Client: How does a binder grip a greasy helix of leucines and alanines while also satisfying the arginines, glutamate and exposed backbone nearby? That is the problem at this site on a GDYXXLXY domain-containing protein from Paenochrobactrum.

Target: MKMSAKYLYGAAVVTALLQTGVLFAGIEKRAQILRYGQDIVVQTSRVDPRDLMRGDYVILGYDFSEFAQSAVKDATDDYSGDVYVAVKKGDDGLWHMSRASIKPFDDLSADEVQIKGETVYPIWLQSGGNVRLRFGVERYYVPEGEGLAIEGELSENNITAILAVSKEGIAQIKALQNKGAKMYQEPLY

Starting 65-residue minibinder: DDDDDDDDEEEEVVEEVLKLLEAHFESNIALIKKYFSPDEAEEKIEKIEEYHRIQMLIISELASQ

Predicted starting complex, target first:
């Protein structure tokens, strides 16, 4: 049985509307985090130089992305999944890790914000090593030709990030700063 | 029990629909890259690429029957 032309066009239109609708819903969710999330300021650092060859983004390292597995509350051996990191504002104006758990915190103090990360590899408590997390804020698009200069500033520890964090712990990069002055800022939609 | 004229018209329409879907796919990829960070975009692009592949196969298979 052959499908008539109008059904093929109809199916294509419906599919296109659904796909695009999903994307705009995602864009709106991102905008809500940027607009209404809790802002935190965190130190970034340079990651392996070979990543400079990727061309259109820089890679940002964070001190709270790798730490002792023993610091993760309720972790079990062979755990893969979400890890929540609570951060606090220090005297230097930068936010630093205070504690971590595999479950969302229900006892955050007024000066704490939690960020939801995901294990890069399983926790192996018997190894005595570190956990490594990704938060979805490790890469940031930069204009063509600007990556090398930014990587240089990252190596000198001159780059901080403003992250907007939802109450669920989803972080978005709101801005990058060089020595406290904004150099890139996300538009609010 | 379609005749040859119906088959030719439906193949032309199928080709136009496939072109439209390809252009739409490329537009959605550009939209993702414009509004999402690289970390967010990677998974979305993978999903959109898989849906596009499946959609193109389904449309082509139905049109050939």
């Amino acid at each position: 049985m052959k499908m008539s032309a109008k059904y093929l066009y109809g199916a294509a239109v419906v599919t296109a509307l659904l796909q695009t609708g999903v994307l705009f819903a995602g864009i709106e969710k991102r905008a809500q985090i940027l607009r209404y999330g809790q802002d935190i300021v965190v130190q970034t650092s340079r990651v392996d130089p070979r990543d400079l060859m990727r061309g259109d983004y820089v890679i940002l390292g964070y001190d709270f992305s790798e730490f002792a597995q023993s610091a993760v509350k309720d972790a079990t051996d062979d755990y893969s999944g979400d890890v929540y990191v609570a951060v606090k504002k220090g005297d230097d104006g930068l936010w630093h890790m205070s504690r971590a758990s595999i479950k969302p915190f229900d006892d955050l103090s007024a000066d704490e914000v939690q960020i939801k990360g995901e294990t890069v590899y399983p926790i192996w408590l018997q190894s005595g090593g570190n956990v490594r997390l990704r938060f979805g804020v490790e890469r940031y698009y930069v204009p063509e030709g600007e990556g090398l200069a930014i990587e240089g500033e990252l190596s000198e520890n001159n780059i901080t990030a403003i992250l907007a964090v939802s109450k669920e712990g989803i972080a978005q990069i709101k801005a990058l700063q060089n020595k406290g002055a904004k150099m890139y800022q996300e538009p609010l939609y | 029990d379609d005749d040859d004229d119906d088959d030719d018209e439906e193949e032309e329409v199928v080709e136009e629909v496939l072109k439209l879907l390809e252009a739409h796919f490329e537009s959605n990829i550009a939209l993702i890259k414009k509004y999402f960070s690289p970390d967010e975009a990677e998974e979305k692009i993978e999903k959109i690429e898989e849906y596009h592949r499946i959609q193109m196969l389904i449309i082509s298979e139905l049109a050939s029957q």

Consultant: Every structure and binding effect discussed here is predicted by computation, with nothing measured. Substitutions always name binder residues, and the partners they contact belong to the target.

Client: The first trial makes P38L, I59V and Q65T. P38 nestles against Y57, R139, Y140 and Y141, I59 meets L8, and Q65 grazes M1. What happens?

Consultant: Predicted binding is much weaker. L38 loses Y140 and Y141, and the other two lose contact. Proline's compact ring may suit this aromatic patch, though the substitutions aren't tested separately.

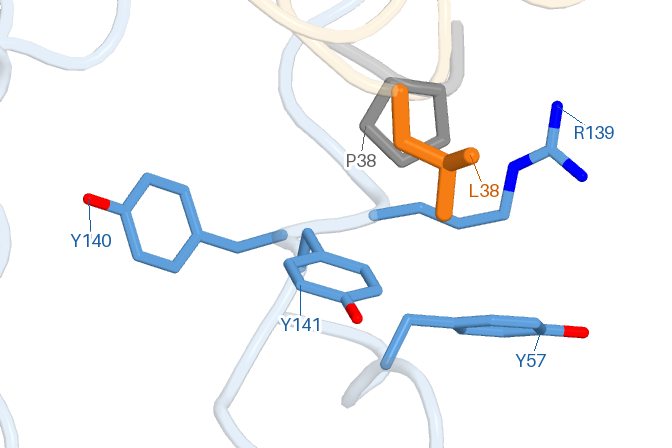
P38L, with the old side chain gray, the new one orange, and target Y57, R139, Y140 and Y141 blue. The close-ups each come from a single predicted structure, whose polar contacts are dashed; the discussion ignores those that don't recur across predictions.

Client: What about E10W, Y35W and D39W? E10 brushes M3, and Y35 contacts I27, R30 and Y189. D39 forms a salt bridge with R139 and hydrogen-bonds to the backbone of E138 and R139.

Consultant: The set is predicted to be deleterious. W10 gains contacts, but W35 loses the backbone bond to R30, and W39 gives up aspartate's polar bonds. Added bulk apparently cannot replace them.

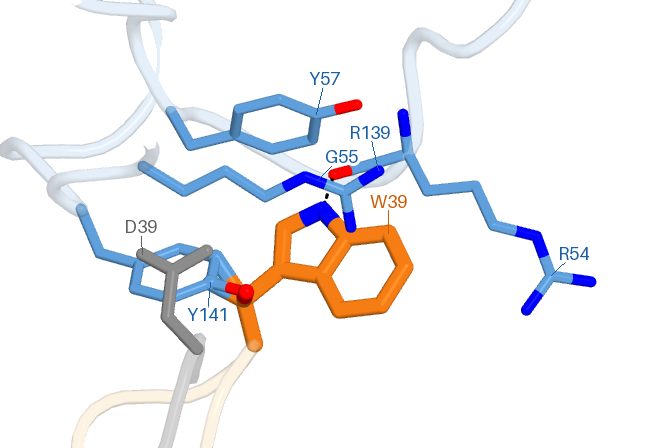
D39W near target Y57, R139 and Y141, with the old binder overlaid on the new pose.

Client: And E40Q with I48A? E40 pairs with R30 and hydrogen-bonds to Q172, while I48 has no lasting partner.

Consultant: This is predicted to boost binding, and it becomes the working design. Q40 keeps Q172 and trades the salt bridge for a bond to G136's backbone. An amide can donate hydrogen bonds where a carboxylate cannot, which may help, although I48A could also contribute.

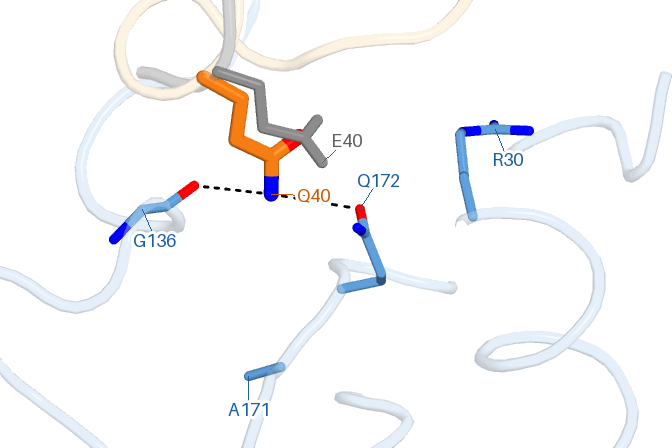
E40Q with target R30, G136 and Q172.

Client: Next come Y35L, Y51E and I59F. Y35 lies against I27, R30 and Y189, Y51 against Q19, and I59 skims L8 and A12.

Consultant: They are predicted to be neutral and aren't adopted. L35 retains tyrosine's partners, E51 hardly reaches Q19, and F59 meets L8 and A11. Gains and losses may cancel.

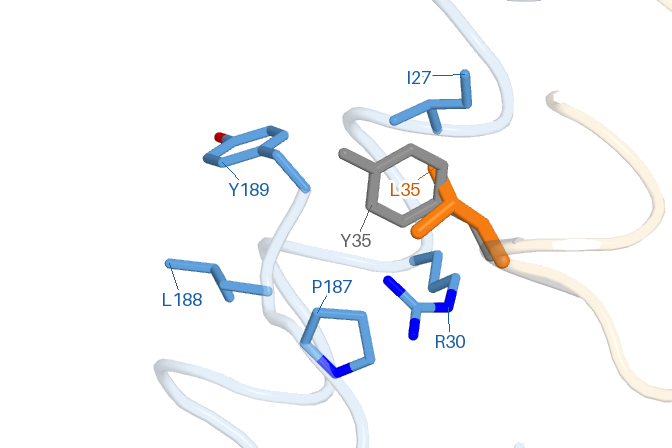
Y35L with target I27, R30 and Y189.

Client: How about L21M and F36N? L21 covers A12, and F36 rests on G26, I27 and R30.

Consultant: Predicted binding drops sharply. M21 still covers A12, but N36 leaves phenylalanine's partners. Glycine leaves room on the target helix that a small polar residue probably cannot fill.

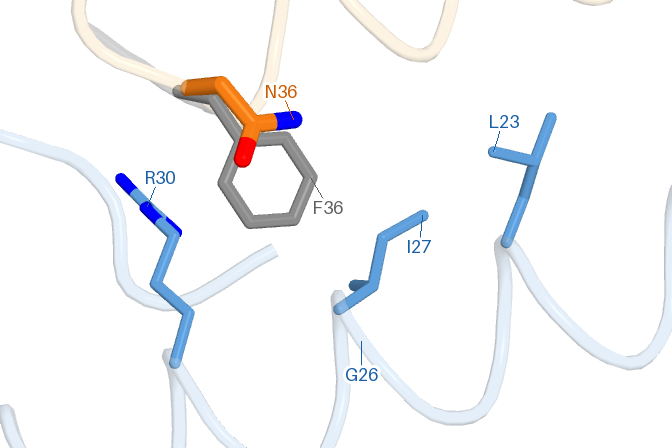
F36N with target G26, I27 and R30.

Client: Suppose we make L31F, I32L and F36I. L31 touches L23 and F24, I32 touches L23, and F36 sits over G26.

Consultant: That is predicted to be strongly deleterious. No reliable pose emerges, so contacts cannot explain it. All three remain hydrophobic, hinting that shape matters too.

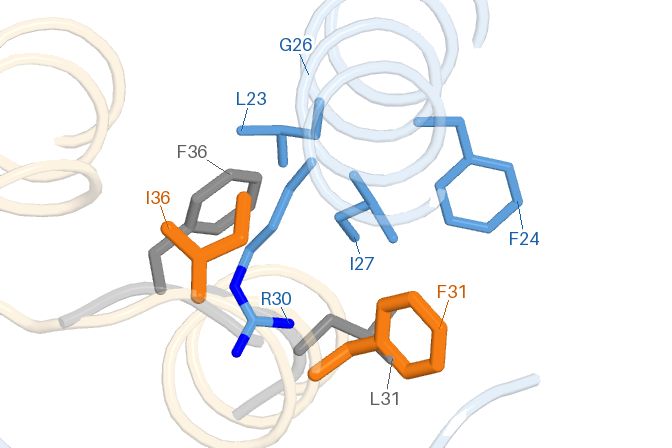
F36I and L31F with target L23, F24, G26 and I27.

Client: What of V14W, V17Y and P38F? V14 has no regular partner, V17 meets Y9, and P38 occupies the aromatic patch.

Consultant: Binding is predicted to be weaker. W14 and Y17 reach L8, and F38 adds a backbone bond with R139 but loses Y140. The contacts don't clearly account for the decline.

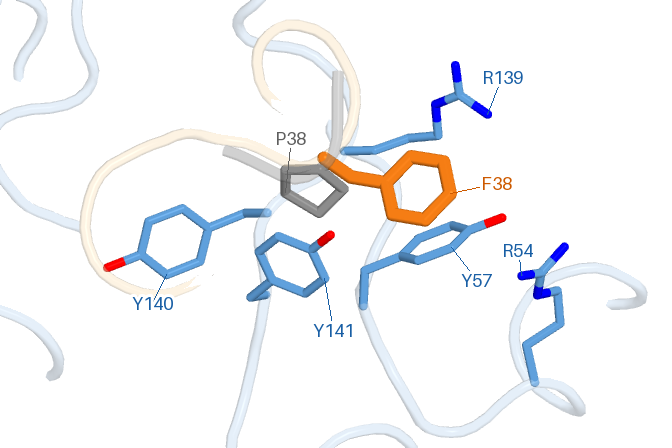
P38F with target Y57, R139, Y140 and Y141.

Client: Now F36Y and P38S, replacing the rings against G26 and Y140, respectively?

Consultant: They are predicted to diminish binding greatly. Y36 bonds to the backbone of L23 and I27, and S38 to that of G136. But S38 leaves the tyrosines, and binder D39 loses a backbone bond, so the new bonds probably fail to repay the disruption.

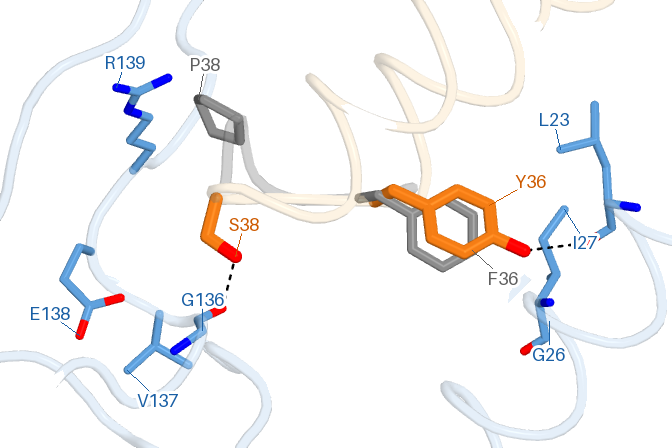
F36Y and P38S with target L23, I27, G136 and R139.

Client: Then there are Q40E, Q55E and M56K. Q40 bonds to G136 and Q172, Q55 to T15, and M56 has no stable contact.

Consultant: Predicted binding weakens. E55 switches to Q19. E40 regains R30 but loses G136, while binder Y35 and F36 stop leaning on R30. Perhaps that arginine serves better as a packing surface.

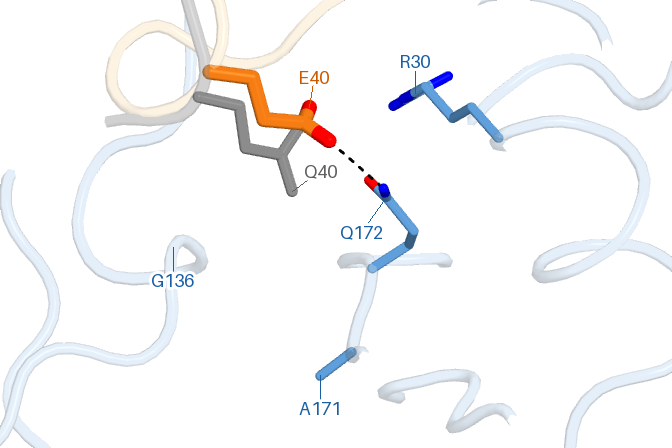
Q40E with target R30, G136 and Q172.

Client: What follows from F36M, P38L and Q55L? The originals contact the G26 region, the tyrosine patch and T15.

Consultant: A large loss of predicted binding. The pose is too uncertain to interpret, though both rings are again replaced.

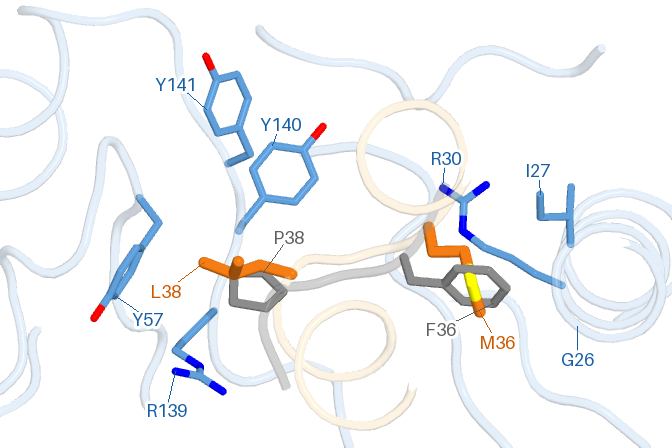
F36M and P38L with target G26, I27, Y57 and Y140.

Client: And E10I, V17I and Y51W? E10 grazes A5, V17 meets Y9, and Y51 lies along Q19.

Consultant: The combination is predicted to be beneficial and becomes the working design. Both isoleucines reach L8, while W51 spreads over T15, L18 and Q19 and bonds to T15's backbone. Fuller coverage of the greasy helix is a plausible reason, with the credit shared.

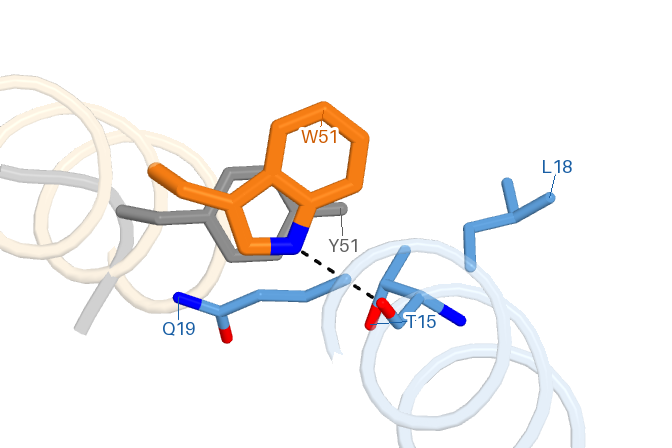
Y51W with target T15, L18 and Q19.

Client: How do I17P and D39N fare? I17 contacts L8 and Y9, and D39 holds R139 and the adjacent backbone.

Consultant: Predicted binding is far weaker. N39 loses the salt bridge and backbone bonds, suggesting that the carboxylate matters. P17 keeps its partners, but a mid-helix proline may also distort the binder.

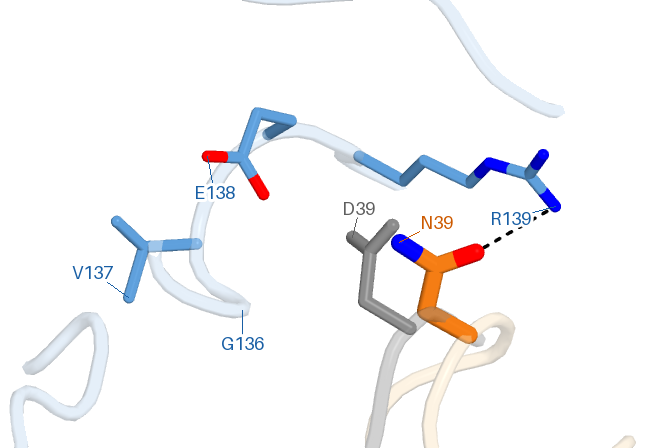
D39N with target G136, E138 and R139.

Client: What about V14L and N28Q? V14 brushes L8, while N28 bonds to Q19 and T20 and touches L23.

Consultant: Predicted binding is essentially unchanged, so the working design stays. L14 makes no lasting contact. Q28 keeps the T20 bond, and binder H24 switches from T20 to Q19, suggesting an adaptable polar network.

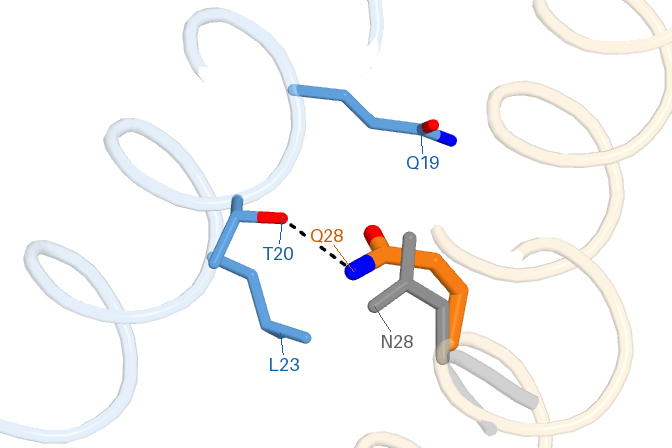
N28Q with target Q19, T20 and L23.

Client: And D8E, E43K and S60A, where none of the originals consistently touches the target?

Consultant: These are predicted to be neutral and aren't kept. The replacements don't engage it either, which likely explains why even a charge reversal is tolerated.

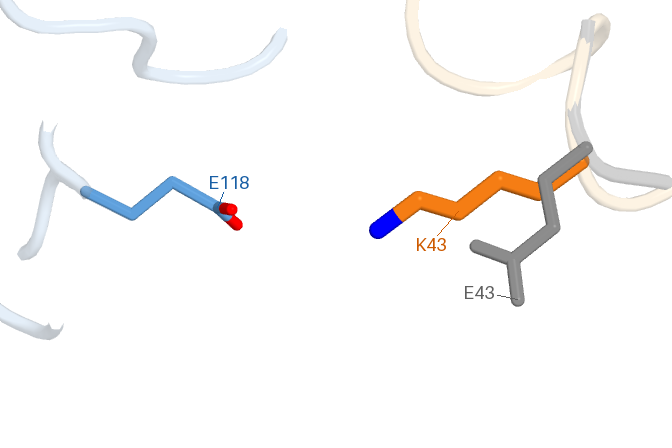
E43K with target E118.

Client: Consider D6W, Y35L and A41W. D6 pairs with K2, Y35 contacts I27, R30 and Y189, and A41 skims Y141.

Consultant: They are predicted to diminish binding severely. W6 loses the salt bridge, W41 presses against Y141, and L35 retains only I27. Since Y35L appeared earlier in a neutral set, the tryptophans may be unsettling the fit.

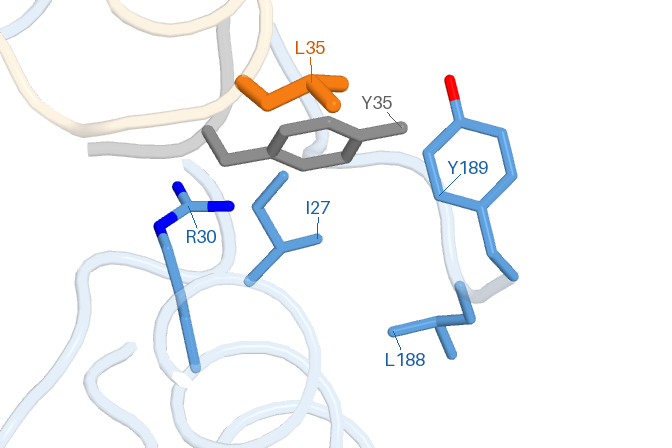
Y35L with target I27, R30 and Y189.

Client: What do V14A and Q55P do? V14 grazes L8, and Q55 bonds to T15.

Consultant: Predicted binding falls. A14 meets Y9, P55 trades T15 for A12, and binder I10 and V13 lose L8. Proline may bend its helix and shift the interface.

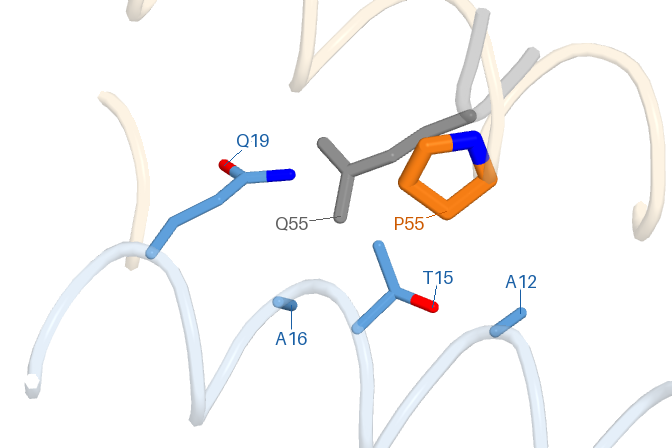
Q55P with target A12, T15 and Q19.

Client: How about Y35F, A48E and Q55L? Y35 contacts I27, R30 and Y189, A48 brushes Q19, and Q55 bonds to T15.

Consultant: That set is predicted to be deleterious. F35 keeps tyrosine's contacts and E48 still only brushes Q19, but L55 cannot hydrogen-bond to T15. That loss, with reduced coverage of L8 and Y9, may be responsible.

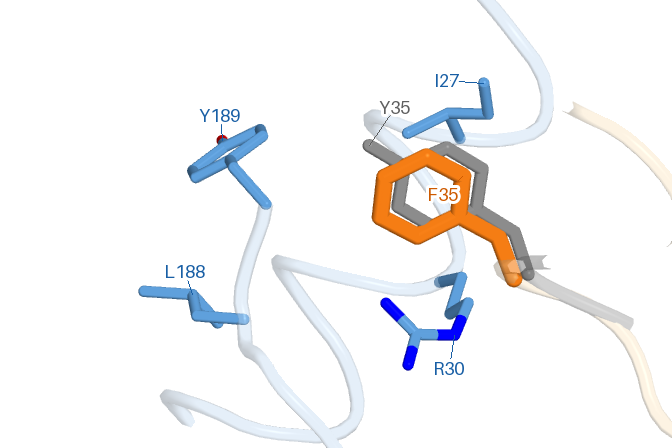
Y35F with target I27, R30 and Y189.

Client: And I32F with Q40N? I32 touches L23, and Q40 bridges G136 and Q172.

Consultant: Predicted binding suffers badly. F32 still touches L23, but N40 loses both hydrogen bonds. Asparagine is probably too short, though phenylalanine's bulk may share the blame.

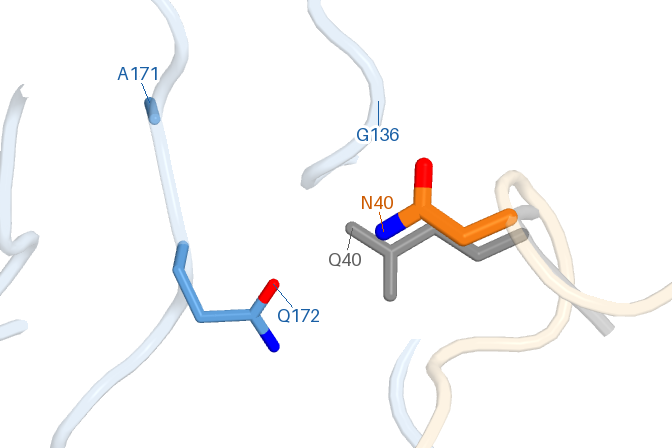
Q40N with target G136, A171 and Q172.

Client: Which design is best overall?

Consultant: The one carrying E10I, V17I, E40Q, I48A and Y51W. Its predicted binding is much stronger than the start's, with a confidently modelled interface.

Final design: DDDDDDDDEIEEVVEEILKLLEAHFESNIALIKKYFSPDQAEEKIEKAEEWHRIQMLIISELASQ

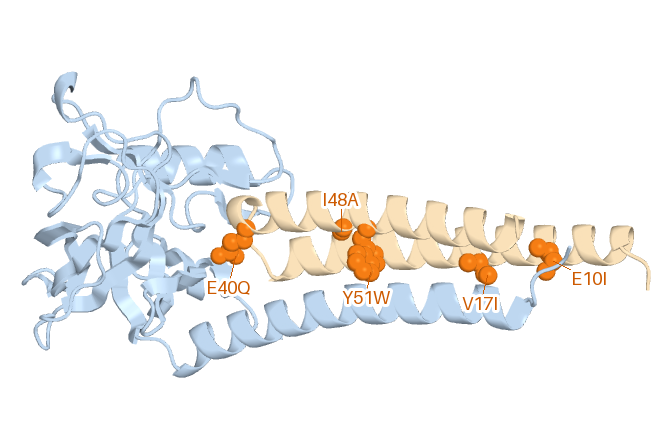
The final complex, with the target pale blue, the binder pale orange and the substituted side chains as orange spheres.

Client: So what does this target want?

Consultant: Bearing in mind that the substitutions come in groups, the predictions favor binder F36 over target G26 and I27, and P38 against the tyrosine patch. Beside them, they favor a carboxylate at 39 for R139 and a glutamine at 40, long enough to span G136 and Q172.

Along the target's greasy helix, they favor isoleucines at binder positions 10 and 17, aliphatic residues at 31 and 32, tryptophan at 51, and glutamine at 55 to bond with T15. They disfavor replacing F36 or P38, prolines at 17 or 55, and exchanging well-placed polar bonds for bulk.